An arginine in a proline-rich loop sat at the center of the site addressed on the target, an AlpA family transcriptional regulator from Pseudomonadota. The binder was an antibody Fv. All structures and outcomes here reflect a predictive model's reading of the interface, and none was measured in a laboratory.

Target sequence: MQSQPVTLIRRVELQRRVGLSKSAIYDRLDPKSTRHDPSFPRPVSLGGGRAVGFLEHEVDAYIAALVEASRAAA

Starting binder: VH: QVKLVQSGAEVKKPGASVKVSCKASGYSLKNASFAWVRQAPGQGLEWIGEIFYKEGAANYAQKFQGRATMTADTSTSTVYMELSSLRSEDTAVYYCARYYKANKKQEVWGQGTTVTVSS VL: DIQMTQSPSSLSASVGDRVTITCQASQDVMIWLNWYQQKPGKAPKLLIYYATKLQSGVPSRFSGSGSGTDYTFTISSLQPEDIATYYCQQRFFSRWTFGGGTKVEIK

Numbering is sequential along each chain rather than by an antibody scheme. Binder residues are introduced as heavy-chain or light-chain, and their contact partners belong to the target. Initially, the light chain covered the target's loops from Leu29 to Ser45, including the central Arg42, while the heavy chain reached the helical residues Glu58 and Glu68. Each round was compared with the parent, the best design up to that point.

Round 1 combined heavy-chain Ala102Phe with light-chain Ser94Asp. Ala102, in CDR-H3, grazed Pro38 and Ser39, while Ser94, in CDR-L3, hydrogen-bonded to Glu58 and the Pro43 backbone. The mutant was classified as strongly affinity-reducing in the prediction. No reliable pose emerged. An aspartate facing Glu58 may have been repelled, although the added bulk at 102 could also have contributed.

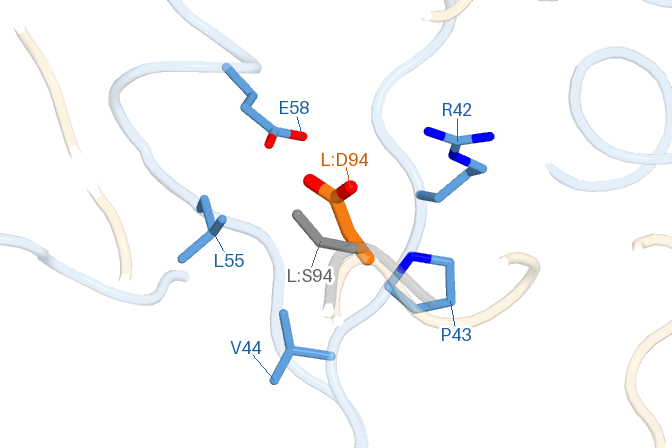
Light-chain Ser94Asp near Arg42, Pro43 and Glu58, with the old side chain in gray, the new one in orange and target residues in blue. Each close-up shows one of several predicted models, with close polar atoms joined by dashes; a bond that most other predictions lack is treated as absent in the text.

Round 2 introduced heavy-chain Lys101Arg and light-chain Trp32Tyr. Lys101 lay against Ser39, near the like charge of Arg42. Trp32, in CDR-L1, hydrogen-bonded to the Leu29 backbone and contacted Pro31, His36 and Arg42. The variant showed better predicted binding and became the parent. Tyr32 kept the backbone bond, packed against Leu29, Pro31 and Arg42, and added a hydrogen bond to His36, whereas Arg101 made only glancing contacts. Heavy-chain Glu50 lost its salt bridge to Arg42, but light-chain Ser94 gained a bond to that residue's backbone. The smaller, hydroxyl-bearing ring plausibly fitted better, although neither substitution was tested alone.

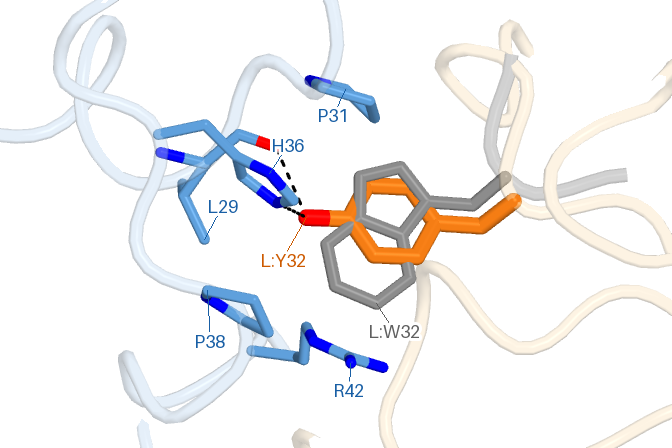
Light-chain Trp32Tyr among Leu29, Pro31, His36 and Arg42.

Round 3 paired heavy-chain Asn59Gly with light-chain Phe93Leu. Asn59 rested on Leu55, and Phe93 lay along Pro43, Val44 and Ser45. Carrying these substitutions, the binder was predicted to be weaker than the parent. Gly59 gave up Leu55, Leu93 no longer reached Ser45, and light-chain Phe92 lost Leu29. Both side chains had shrunk, so reduced packing was a likely cause.

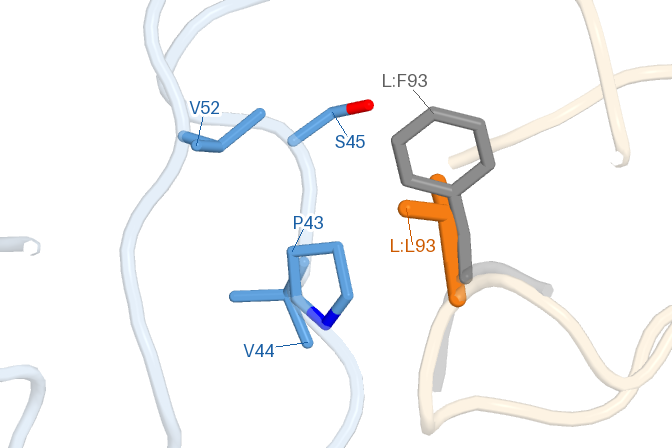
Light-chain Phe93Leu beside Pro43, Val44 and Ser45.

Round 4 tested heavy-chain Gly56Pro and Arg101Phe. Gly56, in CDR-H2, brushed Ser3, and Arg101 lightly touched Pro38, Ser39 and Arg42. In their presence, modelled binding appeared diminished. Phe101 packed broadly against Ser39 through Arg42, Glu58 and Ala61, and Pro56 formed a backbone bond with Gln4. However, the pose shifted, and heavy-chain Lys30 lost its salt bridge to Glu68 as other heavy-chain contacts with His57 and Glu58 fell away. The new packing apparently did not repay the displacement.

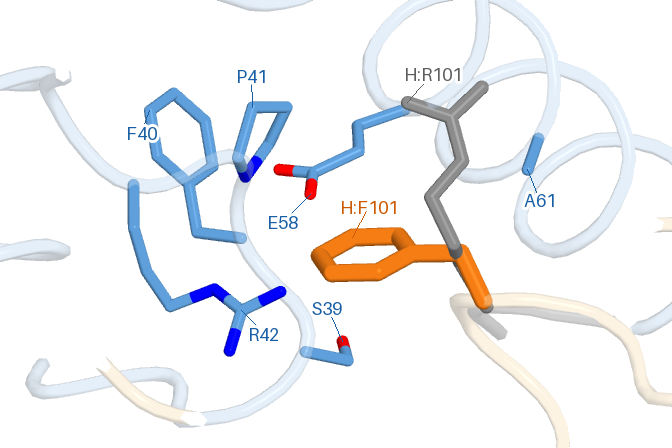
Heavy-chain Arg101Phe near Phe40, Pro41, Arg42 and Glu58, with the old binder laid onto the new pose.

Round 5 changed the same lightly engaged residues, with heavy-chain Gly56Lys and Arg101His. The computed classification was affinity-reducing. Lys56 found no stable partner, and His101 grazed the same residues as the arginine had. The contacts offered no clear explanation.

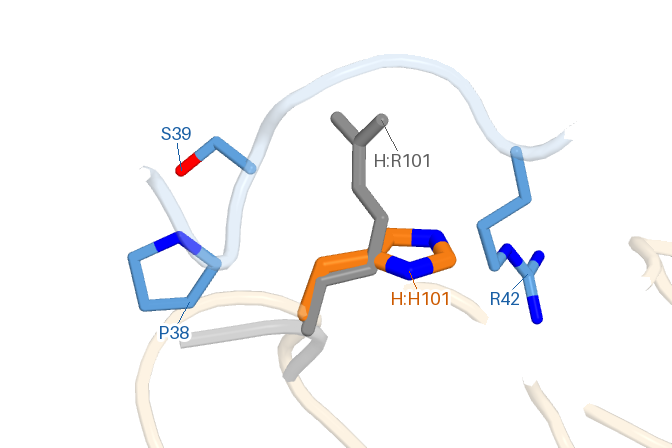
Heavy-chain Arg101His near Pro38, Ser39 and Arg42.

Round 6 combined heavy-chain Arg101Asn with light-chain Tyr32Asn, replacing a peripheral arginine and the ring that lay among Leu29, Pro31, His36 and Arg42. The variant showed much poorer predicted binding. It could not be placed confidently on the target. Asparagine can form hydrogen bonds but probably lacked the reach and flat surface of Tyr32, although the change at 101 may have shared the blame.

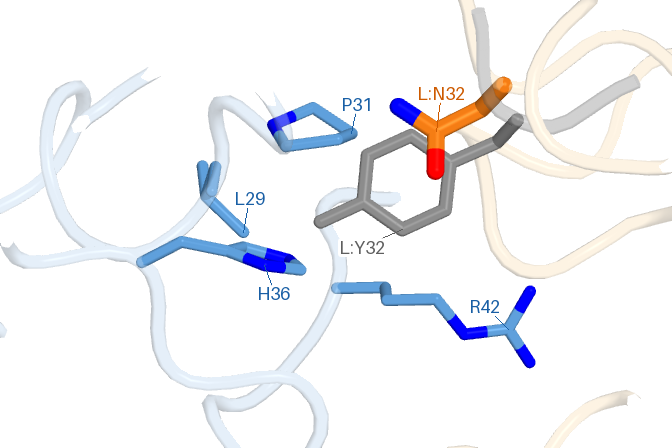
Light-chain Tyr32Asn with Leu29, Pro31, His36 and Arg42.

Round 7 introduced heavy-chain Ala58Thr and light-chain Ile31Gly. Ala58 made marginal contact with Val6 and His57, and Ile31 packed against Pro31 of the target. With this pair, the binder was expected to be weaker than the parent. Thr58 remained marginal, and Gly31 made no lasting contact. Lost nonpolar packing on the proline, or a looser CDR-L1, could account for the decline.

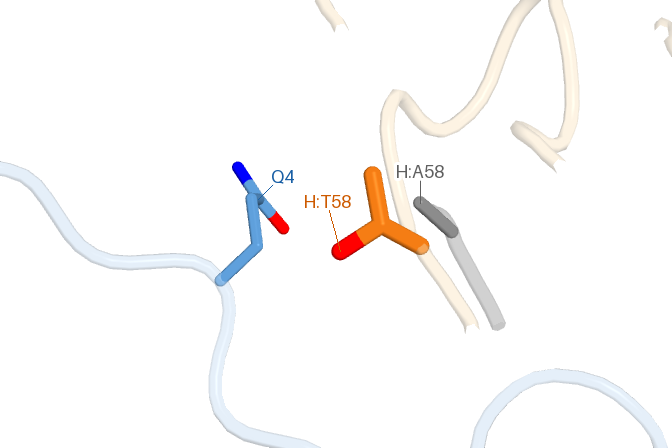
Heavy-chain Ala58Thr near Gln4.

Round 8 made two CDR-H2 substitutions, heavy-chain Phe52Leu and Gly56Thr. Phe52 contacted His57 and Glu58, while Gly56 skimmed Ser3. In their presence, predicted binding appeared enhanced, and the variant became the parent. Leu52 retained only His57, and Thr56 had no steady partner, so their own contacts did not explain the gain. In this new parent, heavy-chain Arg101 formed a salt bridge with Glu58, possibly because removing the ring had made that carboxylate more accessible.

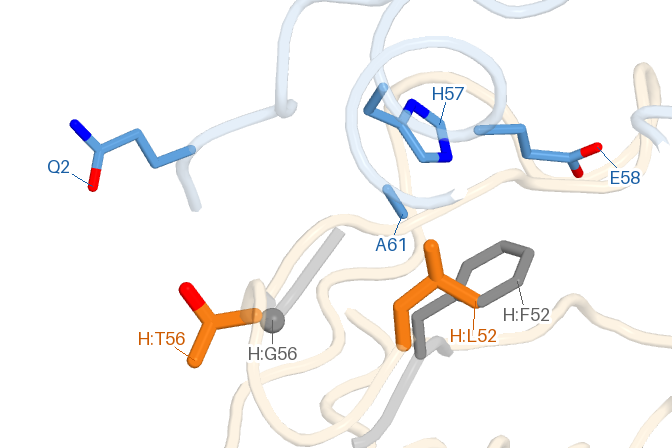
Heavy-chain Phe52Leu and Gly56Thr near Gln2, His57, Glu58 and Ala61.

Round 9 tested heavy-chain Leu52Tyr and Arg101Glu. Leu52 rested on His57, and Arg101 paired with Glu58 while lying close to Arg42. The prediction classed this mutant as affinity-reducing. Glu101 formed a salt bridge with Arg42 in place of the one to Glu58, and Tyr52 lost contact with the target. Relieving the like-charge pairing apparently did not offset these losses.

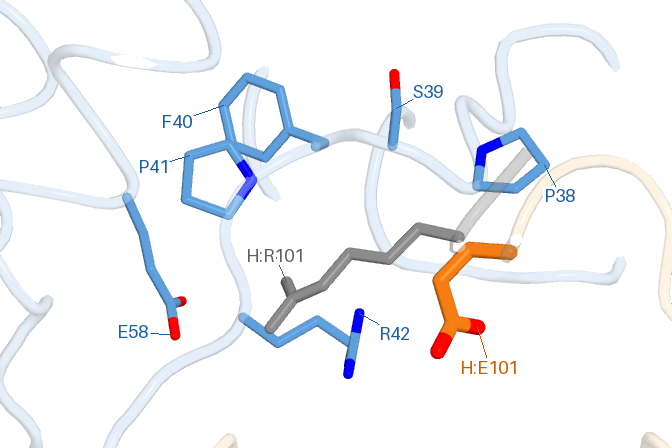
Heavy-chain Arg101Glu near Pro38, Arg42 and Glu58.

Round 10 paired heavy-chain Thr56Asn with light-chain Gln27Asn. Thr56 had no stable contact, and Gln27 hydrogen-bonded to Ser45. The variant showed essentially unchanged predicted binding, and the parent was retained. Asn56 also remained free, while the shorter Asn27 lost the bond and only brushed Gly49. That peripheral hydrogen bond therefore seemed to contribute little.

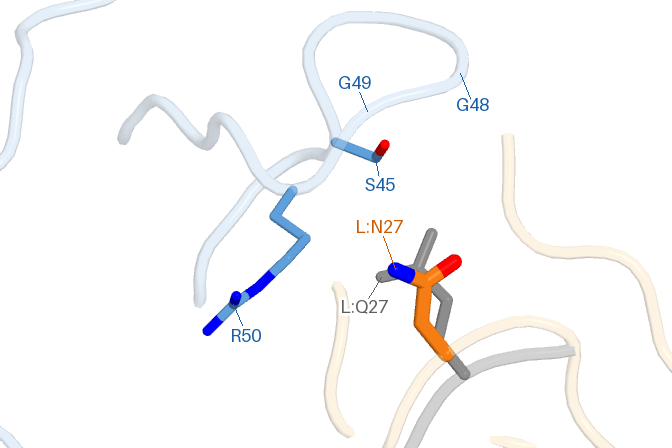
Light-chain Gln27Asn near Ser45 and Gly49.

Round 11 replaced adjacent CDR-L3 rings through light-chain Phe92Gln and Phe93Leu. Phe92 packed against Leu29 and Pro43, and Phe93 covered Pro43 through Ser45. Carrying both substitutions, the binder was predicted to be far weaker than the parent. No dependable pose was obtained. The two rings probably formed a hydrophobic cover over Pro43 that a polar amide and a smaller leucine could not reproduce.

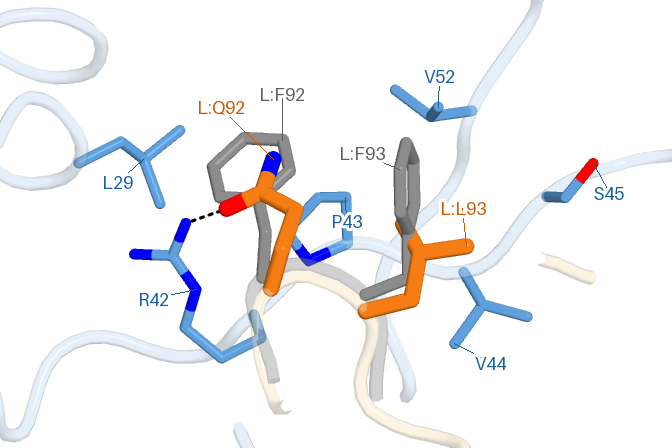
Light-chain Phe92Gln and Phe93Leu around Leu29, Pro43 and Val44.

Round 12 combined light-chain Tyr32Gln and Phe93Tyr. Tyr32 hydrogen-bonded to His36 and the Leu29 backbone, and Phe93 lay over Pro43 through Ser45. In their presence, computed binding appeared greatly diminished. The model settled on no convincing pose. As in round 6, an amide had replaced the ring at 32, suggesting a need for aromatic packing there, but a cost from the new hydroxyl at 93 could not be excluded.

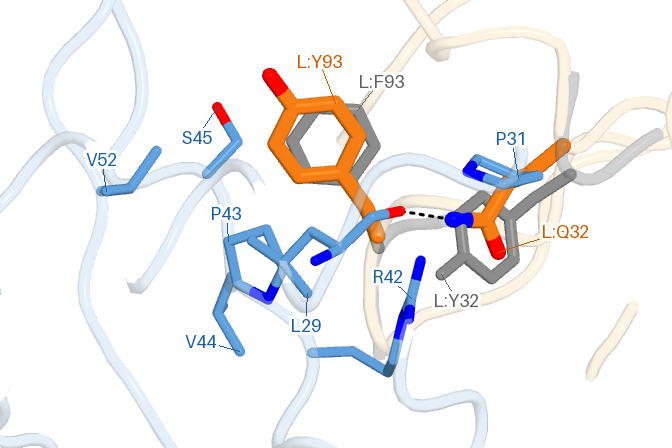
Light-chain Tyr32Gln and Phe93Tyr with Leu29, Pro31 and Arg42 through Ser45.

Round 13 introduced light-chain Ser94Gly and Arg95Tyr. Ser94 hydrogen-bonded to Glu58 and the backbones of Arg42 and Pro43, and Arg95 packed against Val44. The mutant's predicted class was strongly affinity-reducing. Tyr95 still contacted Val44, but Gly94 kept only the backbone bond to Pro43. Together with round 1, this suggested that the small, neutral hydroxyl of serine was important for linking the target's loop to Glu58.

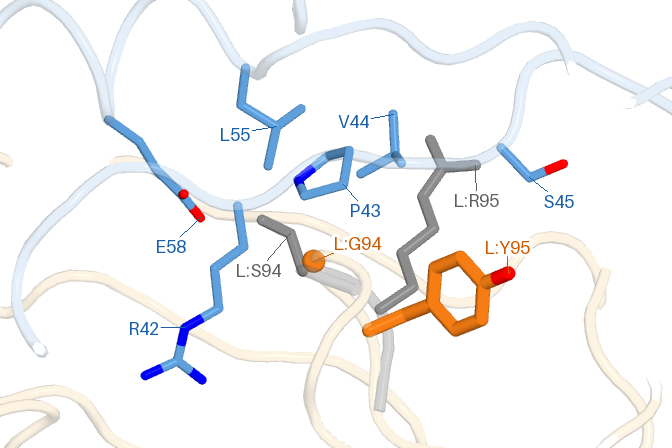
Light-chain Ser94Gly and Arg95Tyr near Arg42, Pro43, Val44 and Glu58.

Round 14 tested heavy-chain Glu50Asp and Arg101Tyr. Glu50 sat near the like-charged Glu58, with which Arg101 formed its salt bridge. The variant showed much poorer modelled binding. Asp50 withdrew from the target, Tyr101 touched Ser39 and offered Glu58 only a hydrogen bond, and heavy-chain Glu55 lost its packing on Ala61. A neutral hydroxyl was probably a poor replacement for the charge pair, though the shorter acid may have added to the loss.

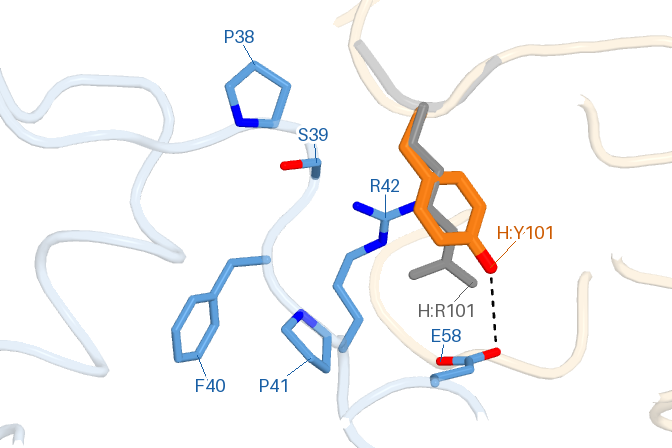
Heavy-chain Arg101Tyr near Ser39, Arg42 and Glu58.

Round 15 paired heavy-chain Ala57Val with light-chain Phe93Met. Ala57 lay against the target's His57, and Phe93 spanned Pro43 through Ser45. With these substitutions, the binder was expected to be far weaker than the parent. Val57 added contact with Gln4, but Met93 fell short of Ser45. Light-chain Gln27 also lost Ser45, and light-chain Phe92 lost Leu29, although light-chain Met30 now touched it. The resemblance to round 3 suggested that the ring at 93 also helped position its neighbor.

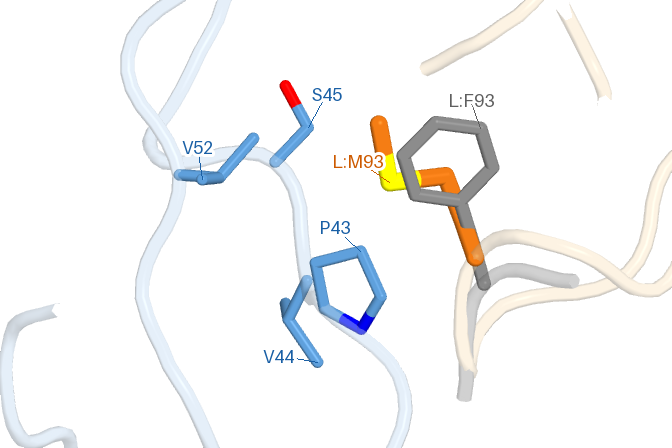
Light-chain Phe93Met beside Pro43, Val44 and Ser45.

Round 16 combined heavy-chain Ala57Glu and Arg101Tyr, at residues that contacted His57 and Glu58, respectively. In their presence, predicted binding appeared diminished. Glu57 retained His57, while Tyr101 packed against Arg42 without engaging Glu58. Both Tyr101 variants had thus given up the salt bridge, a plausible shared cause of their decline.

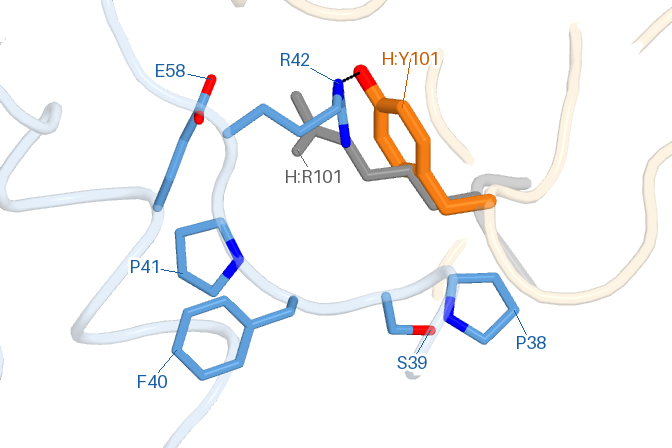
Heavy-chain Arg101Tyr with Pro41, Arg42 and Glu58.

Round 17 introduced heavy-chain Ala102Arg and light-chain Arg91Asp. Ala102 only grazed Pro38 and Ser39, and Arg91 hydrogen-bonded to Arg42 through its backbone. The mutant was classified as affinity-enhancing in the prediction and became the parent. Arg102 formed a salt bridge with Asp37 and both packed against and hydrogen-bonded to Ser39. Asp91 kept the backbone bond and added a salt bridge to Arg42, and heavy-chain Lys104 no longer lay close to that arginine. Better charge complementarity was the likely reason, though the two contributions were not separated.

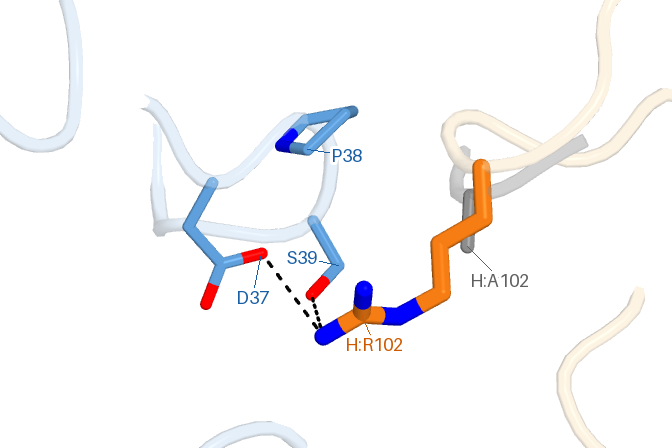
Heavy-chain Ala102Arg near Asp37, Pro38 and Ser39.

Round 18 tested heavy-chain Arg101Phe and light-chain Tyr32Leu. Arg101 packed against Arg42 and paired with Glu58, while Tyr32 contacted Leu29, Pro31, His36 and Arg42. The variant showed much poorer predicted binding. Its pose could not be assigned with confidence. Neither new side chain could form a salt bridge or hydrogen bond, so hydrophobic bulk alone was probably insufficient.

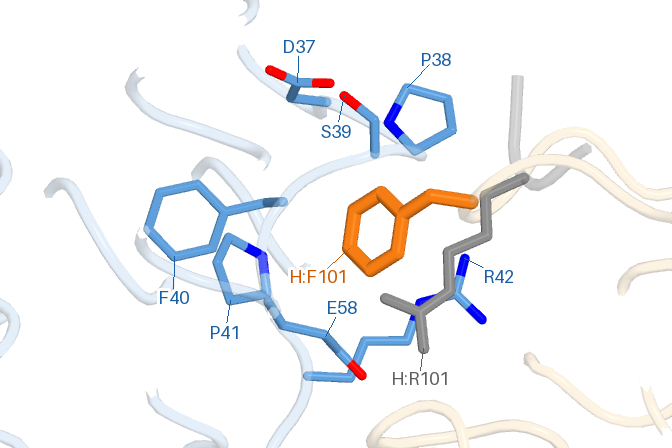
Heavy-chain Arg101Phe near Ser39, Arg42 and Glu58, with the variant laid onto the earlier design's pose.

The best design overall came from round 17. It carried heavy-chain Phe52Leu, Gly56Thr, Lys101Arg and Ala102Arg with light-chain Trp32Tyr and Arg91Asp. Its interface was modelled with confidence, and its predicted binding was far better than that of the starting binder.

Final binder: VH: QVKLVQSGAEVKKPGASVKVSCKASGYSLKNASFAWVRQAPGQGLEWIGEILYKETAANYAQKFQGRATMTADTSTSTVYMELSSLRSEDTAVYYCARYYRRNKKQEVWGQGTTVTVSS VL: DIQMTQSPSSLSASVGDRVTITCQASQDVMIYLNWYQQKPGKAPKLLIYYATKLQSGVPSRFSGSGSGTDYTFTISSLQPEDIATYYCQQDFFSRWTFGGGTKVEIK

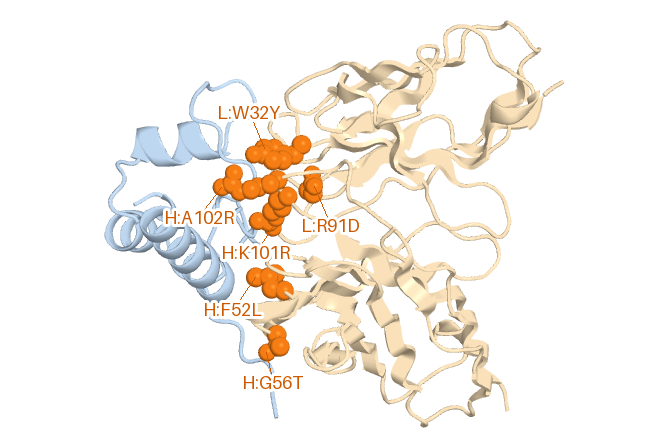
The whole final complex, with the target in pale blue, the binder in pale orange and side chains that differ from the start as orange spheres.

Because substitutions were always paired, preferences at single positions remained inferences. The predictions favored a light-chain core of Tyr32 against Leu29, Pro31, His36 and Arg42, Phe92 and Phe93 over Pro43, and Ser94 bonded to the target's loop backbone and Glu58, with nonpolar Ile31 alongside. Around this core they favored complementary charges: light-chain Asp91 for Arg42, heavy-chain Arg101 for Glu58 and heavy-chain Arg102 for Asp37, with heavy-chain Lys30 still paired to Glu68. The favored designs also had leucine rather than a ring at heavy-chain 52, while heavy-chain 56 and light-chain 27 tolerated asparagine. The predictions argued against non-aromatic residues at light-chain 32, replacing either CDR-L3 phenylalanine, glycine or an acid at light-chain 94, trading away the arginine at heavy-chain 101, and extra packing that displaced the established pose.